Target, an ATP-grasp domain-containing protein from Flavobacteriales: MKNIIALSPMYTEDSNNLKKASLNSPYELSRFNAKWNVPEEFRADLIAVYGEDIYAEIVAEQCNLILTKPDNNWLSKISEEFTKRKISYGQLKDFLHEENIFIKCSDFKNFKAGVFNKVTNIKGFDTLDLENTVFTSEVVEWELEVRCFVLNNEIKTYSSYWRNNAFDTNPLSETEEKDLFEFFNNFMKNYSETLPKAIVLDFGIIKEKGWALIEANPAWCSGLYDCDAEKALEVVVQSCIKN

Starting binder, a 126-residue nanobody (VHH): QVQLVESGGGLVQPGGSLRLSCAASGFGVDLDDFEILGWFRQAPGQGLEAVAAILRDDGSTYYADSVKGRFTISRDNSKNTLYLQMNSLRAEDTAVYYCAAYGEDEDNPDESTSYWGQGTLVTVSS

Structure prediction before any mutation:
């Protein structure tokens, strides 16, 4: 019997591409008619999930999955040598005096990440818990952003998704690809032990500063952009651990 | 900007009841626009646990085995509020309860995201 990968009931291009890719794989990718509830007869064979975090957590609880992800404060532990920008981690109240900064939630998303001239300009600021933890960063200009699906310290597939202030999935040049892999290898030499074996790492070029780490994301909820779906599927599967 | 705010938490004796509310606010925010609405909880030193959820498409509900028959998720669209009715409370129900909504990203309509509340504490004293 094939091992089962649950797909969210939300139809997306990415989930459909993974389903197509699975036809020649040892995996069965399934959307269930019961949607939330994985039928009892399938739970023992269900080893991974792909979808939004709310769905994935519900499936994981039913099927005894561990959804691997970076530590909540992981990005703040990365050397400025690799981030090329100052990143701080703390409570929202600790940053109220800051101006022209990027802010994102570190745990639960209570507000949209973005650049704010003043911290009090976060929409709905008056209702926010000021003790919630956030990352802050100096504002930088990204000339290129690339998503990498990584397994066992190797890029299995990658895709650009941002270039010149717009969404863009065009291929990297040979020079860009070489420089990305060199930066990746140097980064992993220093930080591989801080990450799950299966992870999505986003890297980019900051204007006038060069290649930098953007962030890490769990593979089981990450969009594919123009990545190879067969290669991404294995990273998604390995990002979940059956107990 | 979608904002979710929980209320109704507090101290209650075992066997008691509470009703949690999650008010959705923001310009043009309607709970019916979210594909998934849910309640999660986290006890001290524990991981996040899914408690209950509703799928917009067909109204189907999820309940964790630990709460089935005791808890009821519902919504009142006229008040733009999601509820969790908690009956027959036990000490192990003590946790911070969060509401969550999954749907269209406000600033990127071709993408989807999850929104979470700040949490409300429920303490069931034994």
């Amino acid at each position: 019997m094939k091992n089962i990968i649950a797909l969210s009931p939300m139809y997306t291009e990415d989930s459909n591409n993974l389903k197509k890719a699975s036809l020649n794989s040892p995996y069965e990718l399934s959307r269930f008619n019961a949607k939330w509830n994985v039928p009892e007869e399938f739970r023992a064979d269900l080893i991974a999930v792909y979808g939004e975090d709310i769905y994935a957590e519900i499936v994981a609880e039913q099927c005894n999955l561990i959804l691997t992800k970076p530590d909540n404060n992981w990005l703040s532990k990365i050397s400025e040598e690799f981030t090329k920008r100052k990143i701080s981690y703390g409570q929202l109240k600790d940053f109220l005096h800051e101006e022209n900064i990027f802010i994102k939630c570190s745990d639960f998303k209570n507000f949209k990440a973005g650049v704010f001239n003043k911290v009090t300009n976060i929409k709905g600021f008056d209702t926010l818990d000021l003790e919630n933890t956030v990352f802050t960063s100096e504002v930088v200009e990204w000339e290129l952003e690339v998503r990498c699906f990584v397994l066992n310290n190797e890029i299995k597939t990658y895709s650009s998704y941002w270039r010149n202030n717009a969404f863009d999935t065009n291929p990297l040049s040979e020079t860009e690809e070489k420089d990305l892999f060199e930066f990746f290898n140097n980064f992993m030499k220093n930080y591989s032990e801080t990450l799950p074996k299966a992870i999505v790492l986003d890297f980019g070029i900051i204007k006038e500063k060069g290649w930098a780490l953007i962030e890490a994301n769990p593979a089981w909820c990450s969009g594919l952009y123009d990545c190879d779906a067969e290669k991404a599927l294995e990273v998604v599967v390995q990002s979940c651990i059956k107990n | 900007q979608v904002q979710l705010v929980e209320s109704g938490g507090g101290l209650v004796q075992p066997g008691g009841s509470l009703r949690l509310s999650c008010a959705a606010s923001g310009f043009g925010v309607d709970l019916d626009d979210f594909e998934i609405l849910g309640w999660f909880r986290q006890a001290p030193g524990q991981g996040l646990e899914a408690v209950a959820a509703i799928l917009r498409d067909d109204g189907s509900t999820y309940y964790a085995d630990s709460v089935k028959g005791r808890f009821t998720i519902s919504r009142d669209n006229s008040k733009n509020t999601l509820y969790l009715q908690m009956n027959s409370l036990r000490a192990e129900d003590t946790a911070v309860y969060y509401c969550a909504a999954y749907g269209e990203d406000e600033d990127n309509p071709d993408e989807s995201t999850s929104y979470w509340g700040q949490g409300t504490l429920v303490t069931v004293s034994s």

The site on the target combines a helical surface, where nonpolar Ile54 and Ile58 lie among acidic Asp53, Glu57 and Glu61, with loops bearing Met10, Trp36, Glu52 and Phe108. The nanobody meets it with all three CDRs and part of its framework. Numbering is sequential along each chain and follows no antibody scheme. All structures and outcomes described here are computed rather than measured.

Step 1. Compared with the starting design, the CDR3 swap A100E is predicted to bind about equally well. Like alanine, the glutamate rests against the target's Ile54, suggesting that the position has room for a longer side chain but gains nothing from the charge. The starting design remains the current lead.

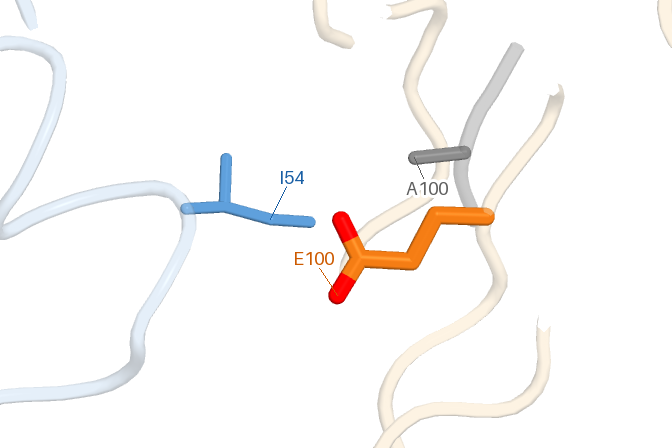
A100E beside the target's Ile54, with the old side chain in gray, the new one in orange and target residues in blue. Dashes in these pictures mark polar contacts in a single prediction; the text follows the consensus of the predictions, so the two can differ.

Step 2. Following T61V in CDR2, the binder is expected to hold the target about as tightly as the current lead. Threonine only grazes the target's Trp36 and Asn37, and the similarly sized valine only grazes Trp36, so the hydroxyl probably contributes little. The swap is not kept.

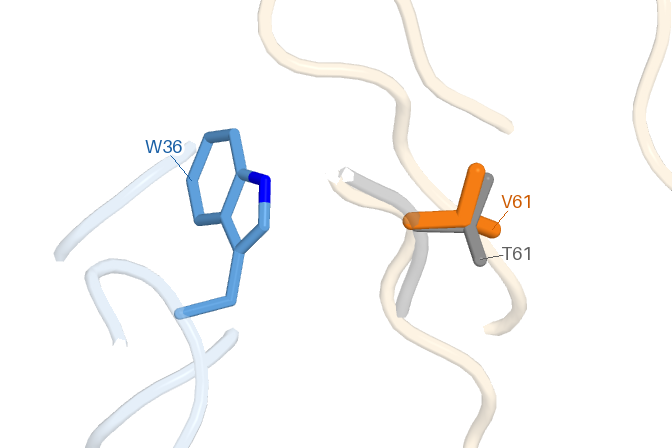
T61V with the target's Trp36.

Step 3. Introduced into the current lead, L55F in CDR2 tightens predicted binding. Both side chains lie against the target's Lys35 and Trp36, but an aromatic ring may fit the flat indole of Trp36 better. Elsewhere, the binder's Tyr62 reaches the target's Asn37, while its Ile36 loses the target's Glu52 and Ile54. This variant becomes the current lead.

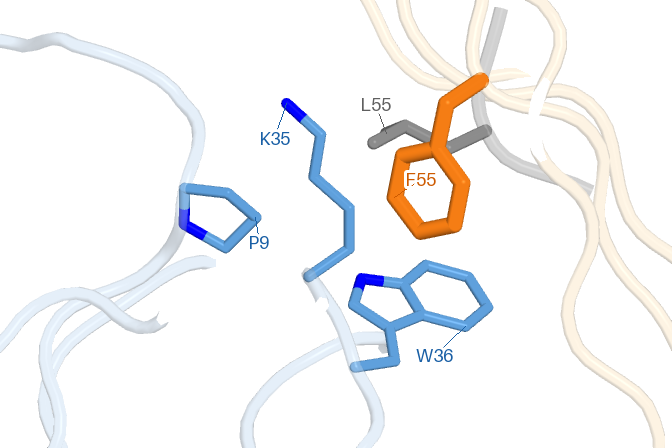
L55F with the target's Pro9, Lys35 and Trp36.

Step 4. Modelled binding after Y102E in CDR3 deteriorates sharply. The tyrosine sits against the target's Met10 and Glu52, whereas the variant cannot be placed reliably on the target. Its contacts are therefore unknown, although repulsion between the new carboxylate and Glu52 is a plausible cause. The binder keeps Tyr102.

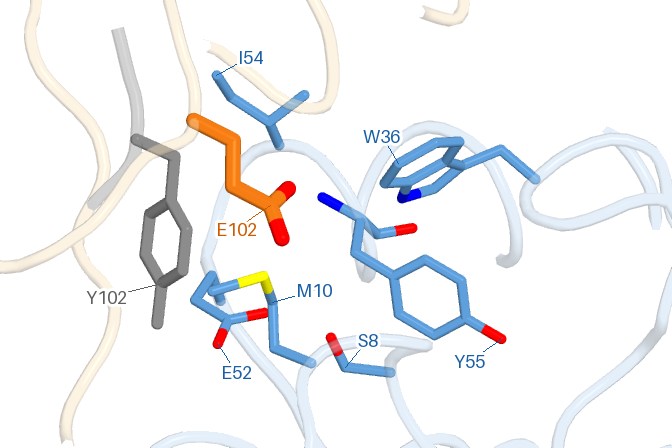
Y102E among the target's Met10, Trp36, Glu52 and Ile54.

Step 5. Against the current lead, D58G/Y62W/G103F is predicted to be far better. The binder shifts, and its residue 62 moves from the target's Trp36, Asn37 and Ile58 to the helical residues Ile58, Glu61 and Gln62, which a broad indole may cover well. The binder's Ile36 regains the target's Ile54, and framework residues Phe40 and Leu48 meet the target's Glu57.

The binder's Asp58 only brushes the target's Lys35, and neither Gly58 nor either residue at position 103 makes a lasting contact. Trp62 is thus the most visible change, but its effect cannot be separated from the others. All three swaps pass into the current lead.

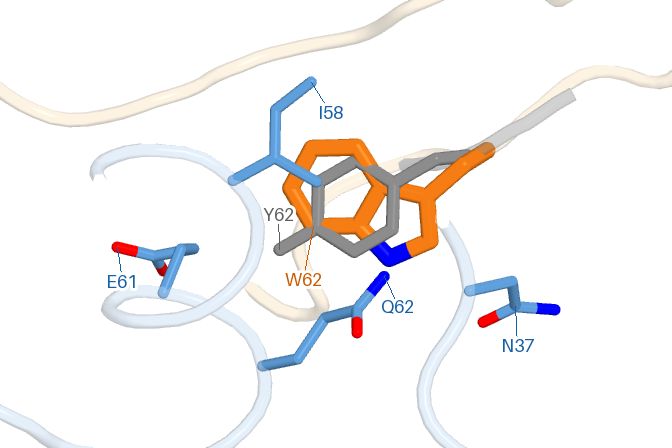
Y62W with the target's Asn37, Ile58, Glu61 and Gln62, the old binder overlaid on the new pose.

Step 6. Following E35F/I36Y/W62N, the binder is expected to bind much less tightly. It adopts a different pose. In CDR1, residue 35 trades a hydrogen bond to the target's Trp36 for contact with Met10, and residue 36 loses the target's Ile58 while gaining a hydrogen bond to Glu52. The small, polar Asn62 leaves the helix for the target's Ala34 backbone and Trp36. Uncovering Ile58 may be costly, but no single swap can be blamed, and the set is dropped.

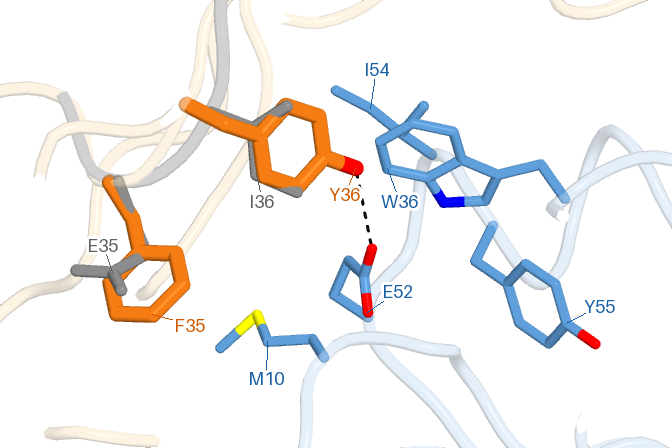
I36Y and E35F with the target's Met10, Trp36, Glu52 and Ile54, the old binder overlaid on the new pose.

Step 7. Built into the current lead, E35F/I36L/S114D greatly loosens predicted binding. The binder's Phe35 leaves the target's Trp36 for Pro9 and Met10, and its Leu36 keeps the target's Trp36 and Ile54 but loses Ile58. In CDR3, a hydrogen bond from Ser114 to the target's Asp53 gives way to neighboring negative charges. Their repulsion is a likely contributor, though it is not tested alone. The current lead stands.

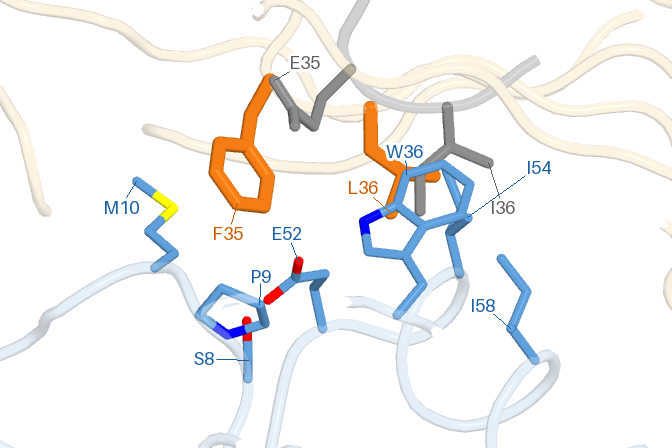
I36L and E35F with the target's Pro9, Met10, Trp36, Ile54 and Ile58.

Step 8. Computed binding after Y102R/P109Q/D110G, all in CDR3, falls steeply. Arg102 still touches the target's Glu52 but lacks the tyrosine's hydrogen bond to it and its packing against Met10, Trp36 and Ile54. The other swaps remove the contacts of Pro109 with the target's Tyr11 and Thr12, and of Asp110 with the target's Thr12 and Glu13 backbone, leaving only glancing ones. A charge complementary to Glu52 apparently cannot offset these losses, and none of the swaps is kept.

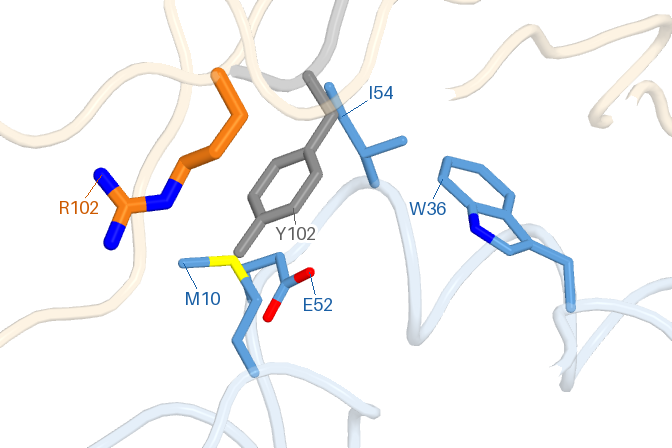
Y102R with the target's Met10, Trp36, Glu52 and Ile54.

Step 9. Relative to the current lead, F55V is predicted to be worse. Valine still touches the target's Trp36, so no lost partner explains the result. The short, branched side chain presumably covers less of the indole. Phe55 stays in the binder.

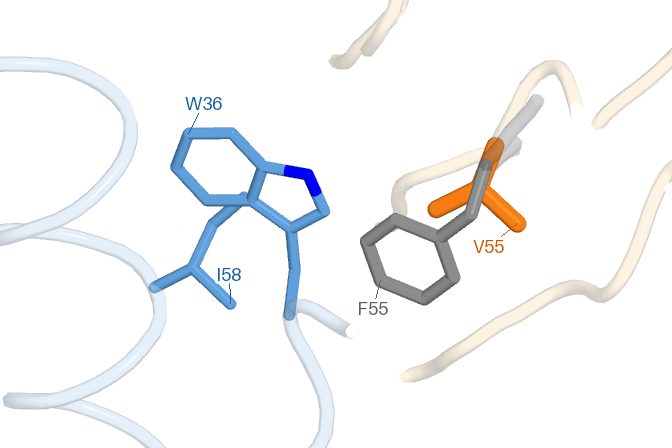
F55V with the target's Trp36 and Ile58.

Step 10. With E35F alone, the binder is expected to bind more tightly. Glutamate's hydrogen bond to the target's Trp36 is lost, but the ring spans both Met10 and Trp36, a largely nonpolar pair that likely suits it better than a charge. The binder's Asp57 also gains contact with the target's Lys35 and Trp36, including a hydrogen bond to the Trp36 backbone. The swap joins the current lead. The losses in steps 6 and 7 therefore probably stem from its companion swaps or from the combinations.

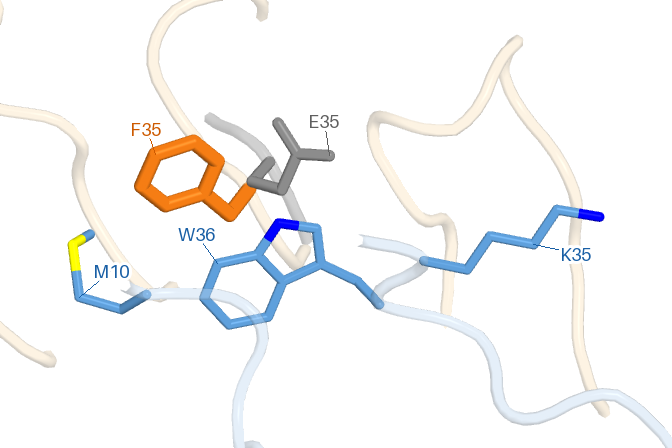
E35F with the target's Met10, Lys35 and Trp36.

Step 11. Engineered into the current lead, F55T/W62A/T113D severely weakens predicted binding. The variant has no trustworthy modelled pose. In the current lead, Phe55 covers the target's Trp36, Asn37 and Ile58, Trp62 covers the target's Ile58, Glu61 and Gln62, and Thr113 has no stable partner. Removing both rings is the likeliest cause, although the added charge may contribute. The set is discarded.

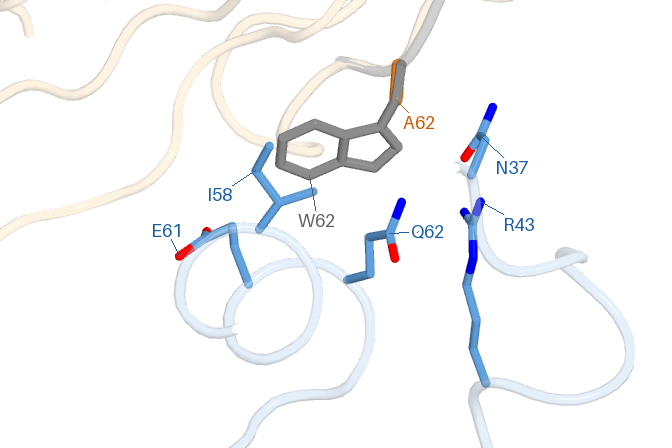
W62A with the target's Ile58, Glu61 and Gln62, the variant overlaid on the earlier design's pose.

Step 12. Modelled binding after Y102A/S114T/Y115T remains comparable. Ala102 gives up the tyrosine's contacts with the target's Met10, Trp36 and Glu52, and residue 115 stays marginal to the interface. Thr114 keeps the serine's contacts with the target's Asp53 and Ile54 and also reaches Glu52, to which the binder's Ser112 now hydrogen-bonds. These gains may compensate for the missing ring. The current lead is unchanged.

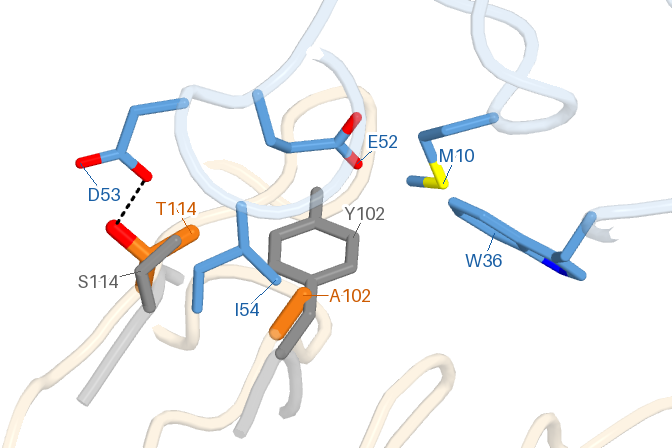
S114T and Y102A with the target's Met10, Trp36, Glu52, Asp53 and Ile54.

Step 13. Compared with the current lead, S114T alone is predicted to be far worse. The hydrogen bond to the target's Asp53 survives, but contact with Ile54 is lost. The binder's Ala50 also parts from the target's Glu61, and its Asp57 from the target's Lys35 and Asn37 backbone. Given step 12, the extra methyl group may be tolerated only when binder residue 102 or 115 is smaller. Ser114 is retained.

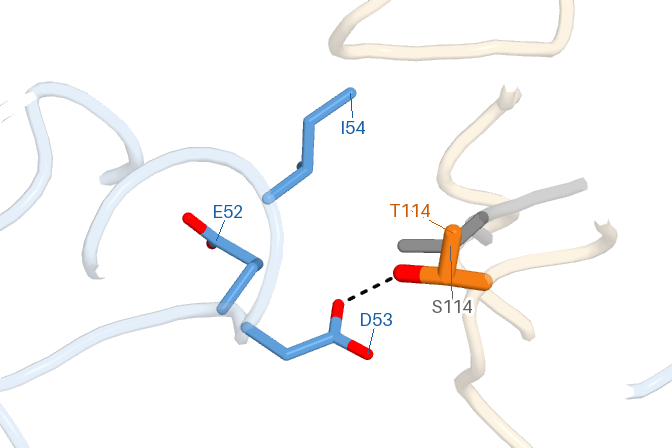
S114T with the target's Glu52, Asp53 and Ile54.

Step 14. Following F55L, the binder is expected to hold the target far less tightly. Leucine keeps the target's Trp36 but not Asn37 or Ile58, and the binder's Phe35 also slips off Trp36. Together with steps 3 and 9, this suggests that the position needs the breadth of a ring as well as hydrophobicity. The swap is not kept.

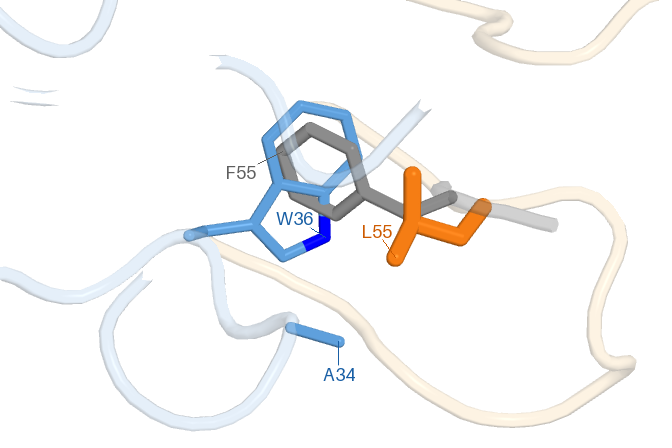
F55L with the target's Ala34 and Trp36, the old binder overlaid on the new pose.

The best design in the series is that of step 10, which carries E35F/L55F/D58G/Y62W/G103F and is predicted to bind far better than the start, with a confidently modelled interface.

Its sequence: QVQLVESGGGLVQPGGSLRLSCAASGFGVDLDDFFILGWFRQAPGQGLEAVAAIFRDGGSTWYADSVKGRFTISRDNSKNTLYLQMNSLRAEDTAVYYCAAYFEDEDNPDESTSYWGQGTLVTVSS

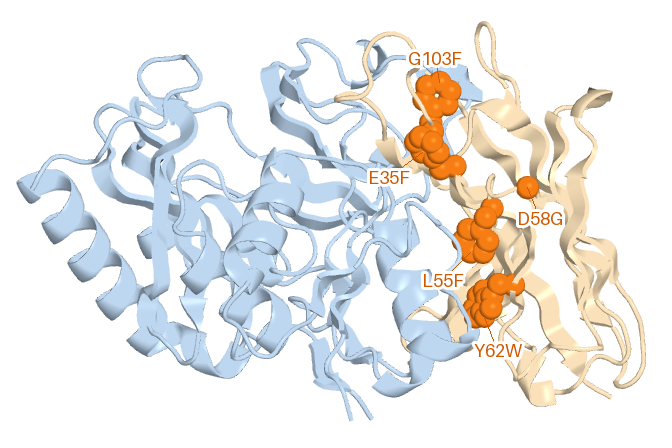
The whole final complex, with the target in pale blue, the binder in pale orange and side chains that differ from the start as orange spheres.

Against this target, the predictions favor aromatic binder residues around the target's Met10, Trp36 and Ile58: Phe35 and Phe55, each supported by a single swap, and Trp62, supported only in combination. The binder's Ile36, Phe40, Leu48, Tyr98 and Trp116 add hydrophobic cover over the target's Ile54 and Phe108. Facing the target's acidic Glu52 and Asp53, the predictions favor the neutral hydroxyls of Tyr102 and Ser114, although the tyrosine is dispensable in one combination.

Binder positions 61 and 100 tolerate the swaps tried without benefit. The predictions disfavor aliphatic residues at 55, glutamate at 102 and threonine alone at 114. Less certainly, because they occur only alongside other swaps, small residues at 62, replacements for Ile36, arginine at 102 and aspartate at 114 are also best avoided.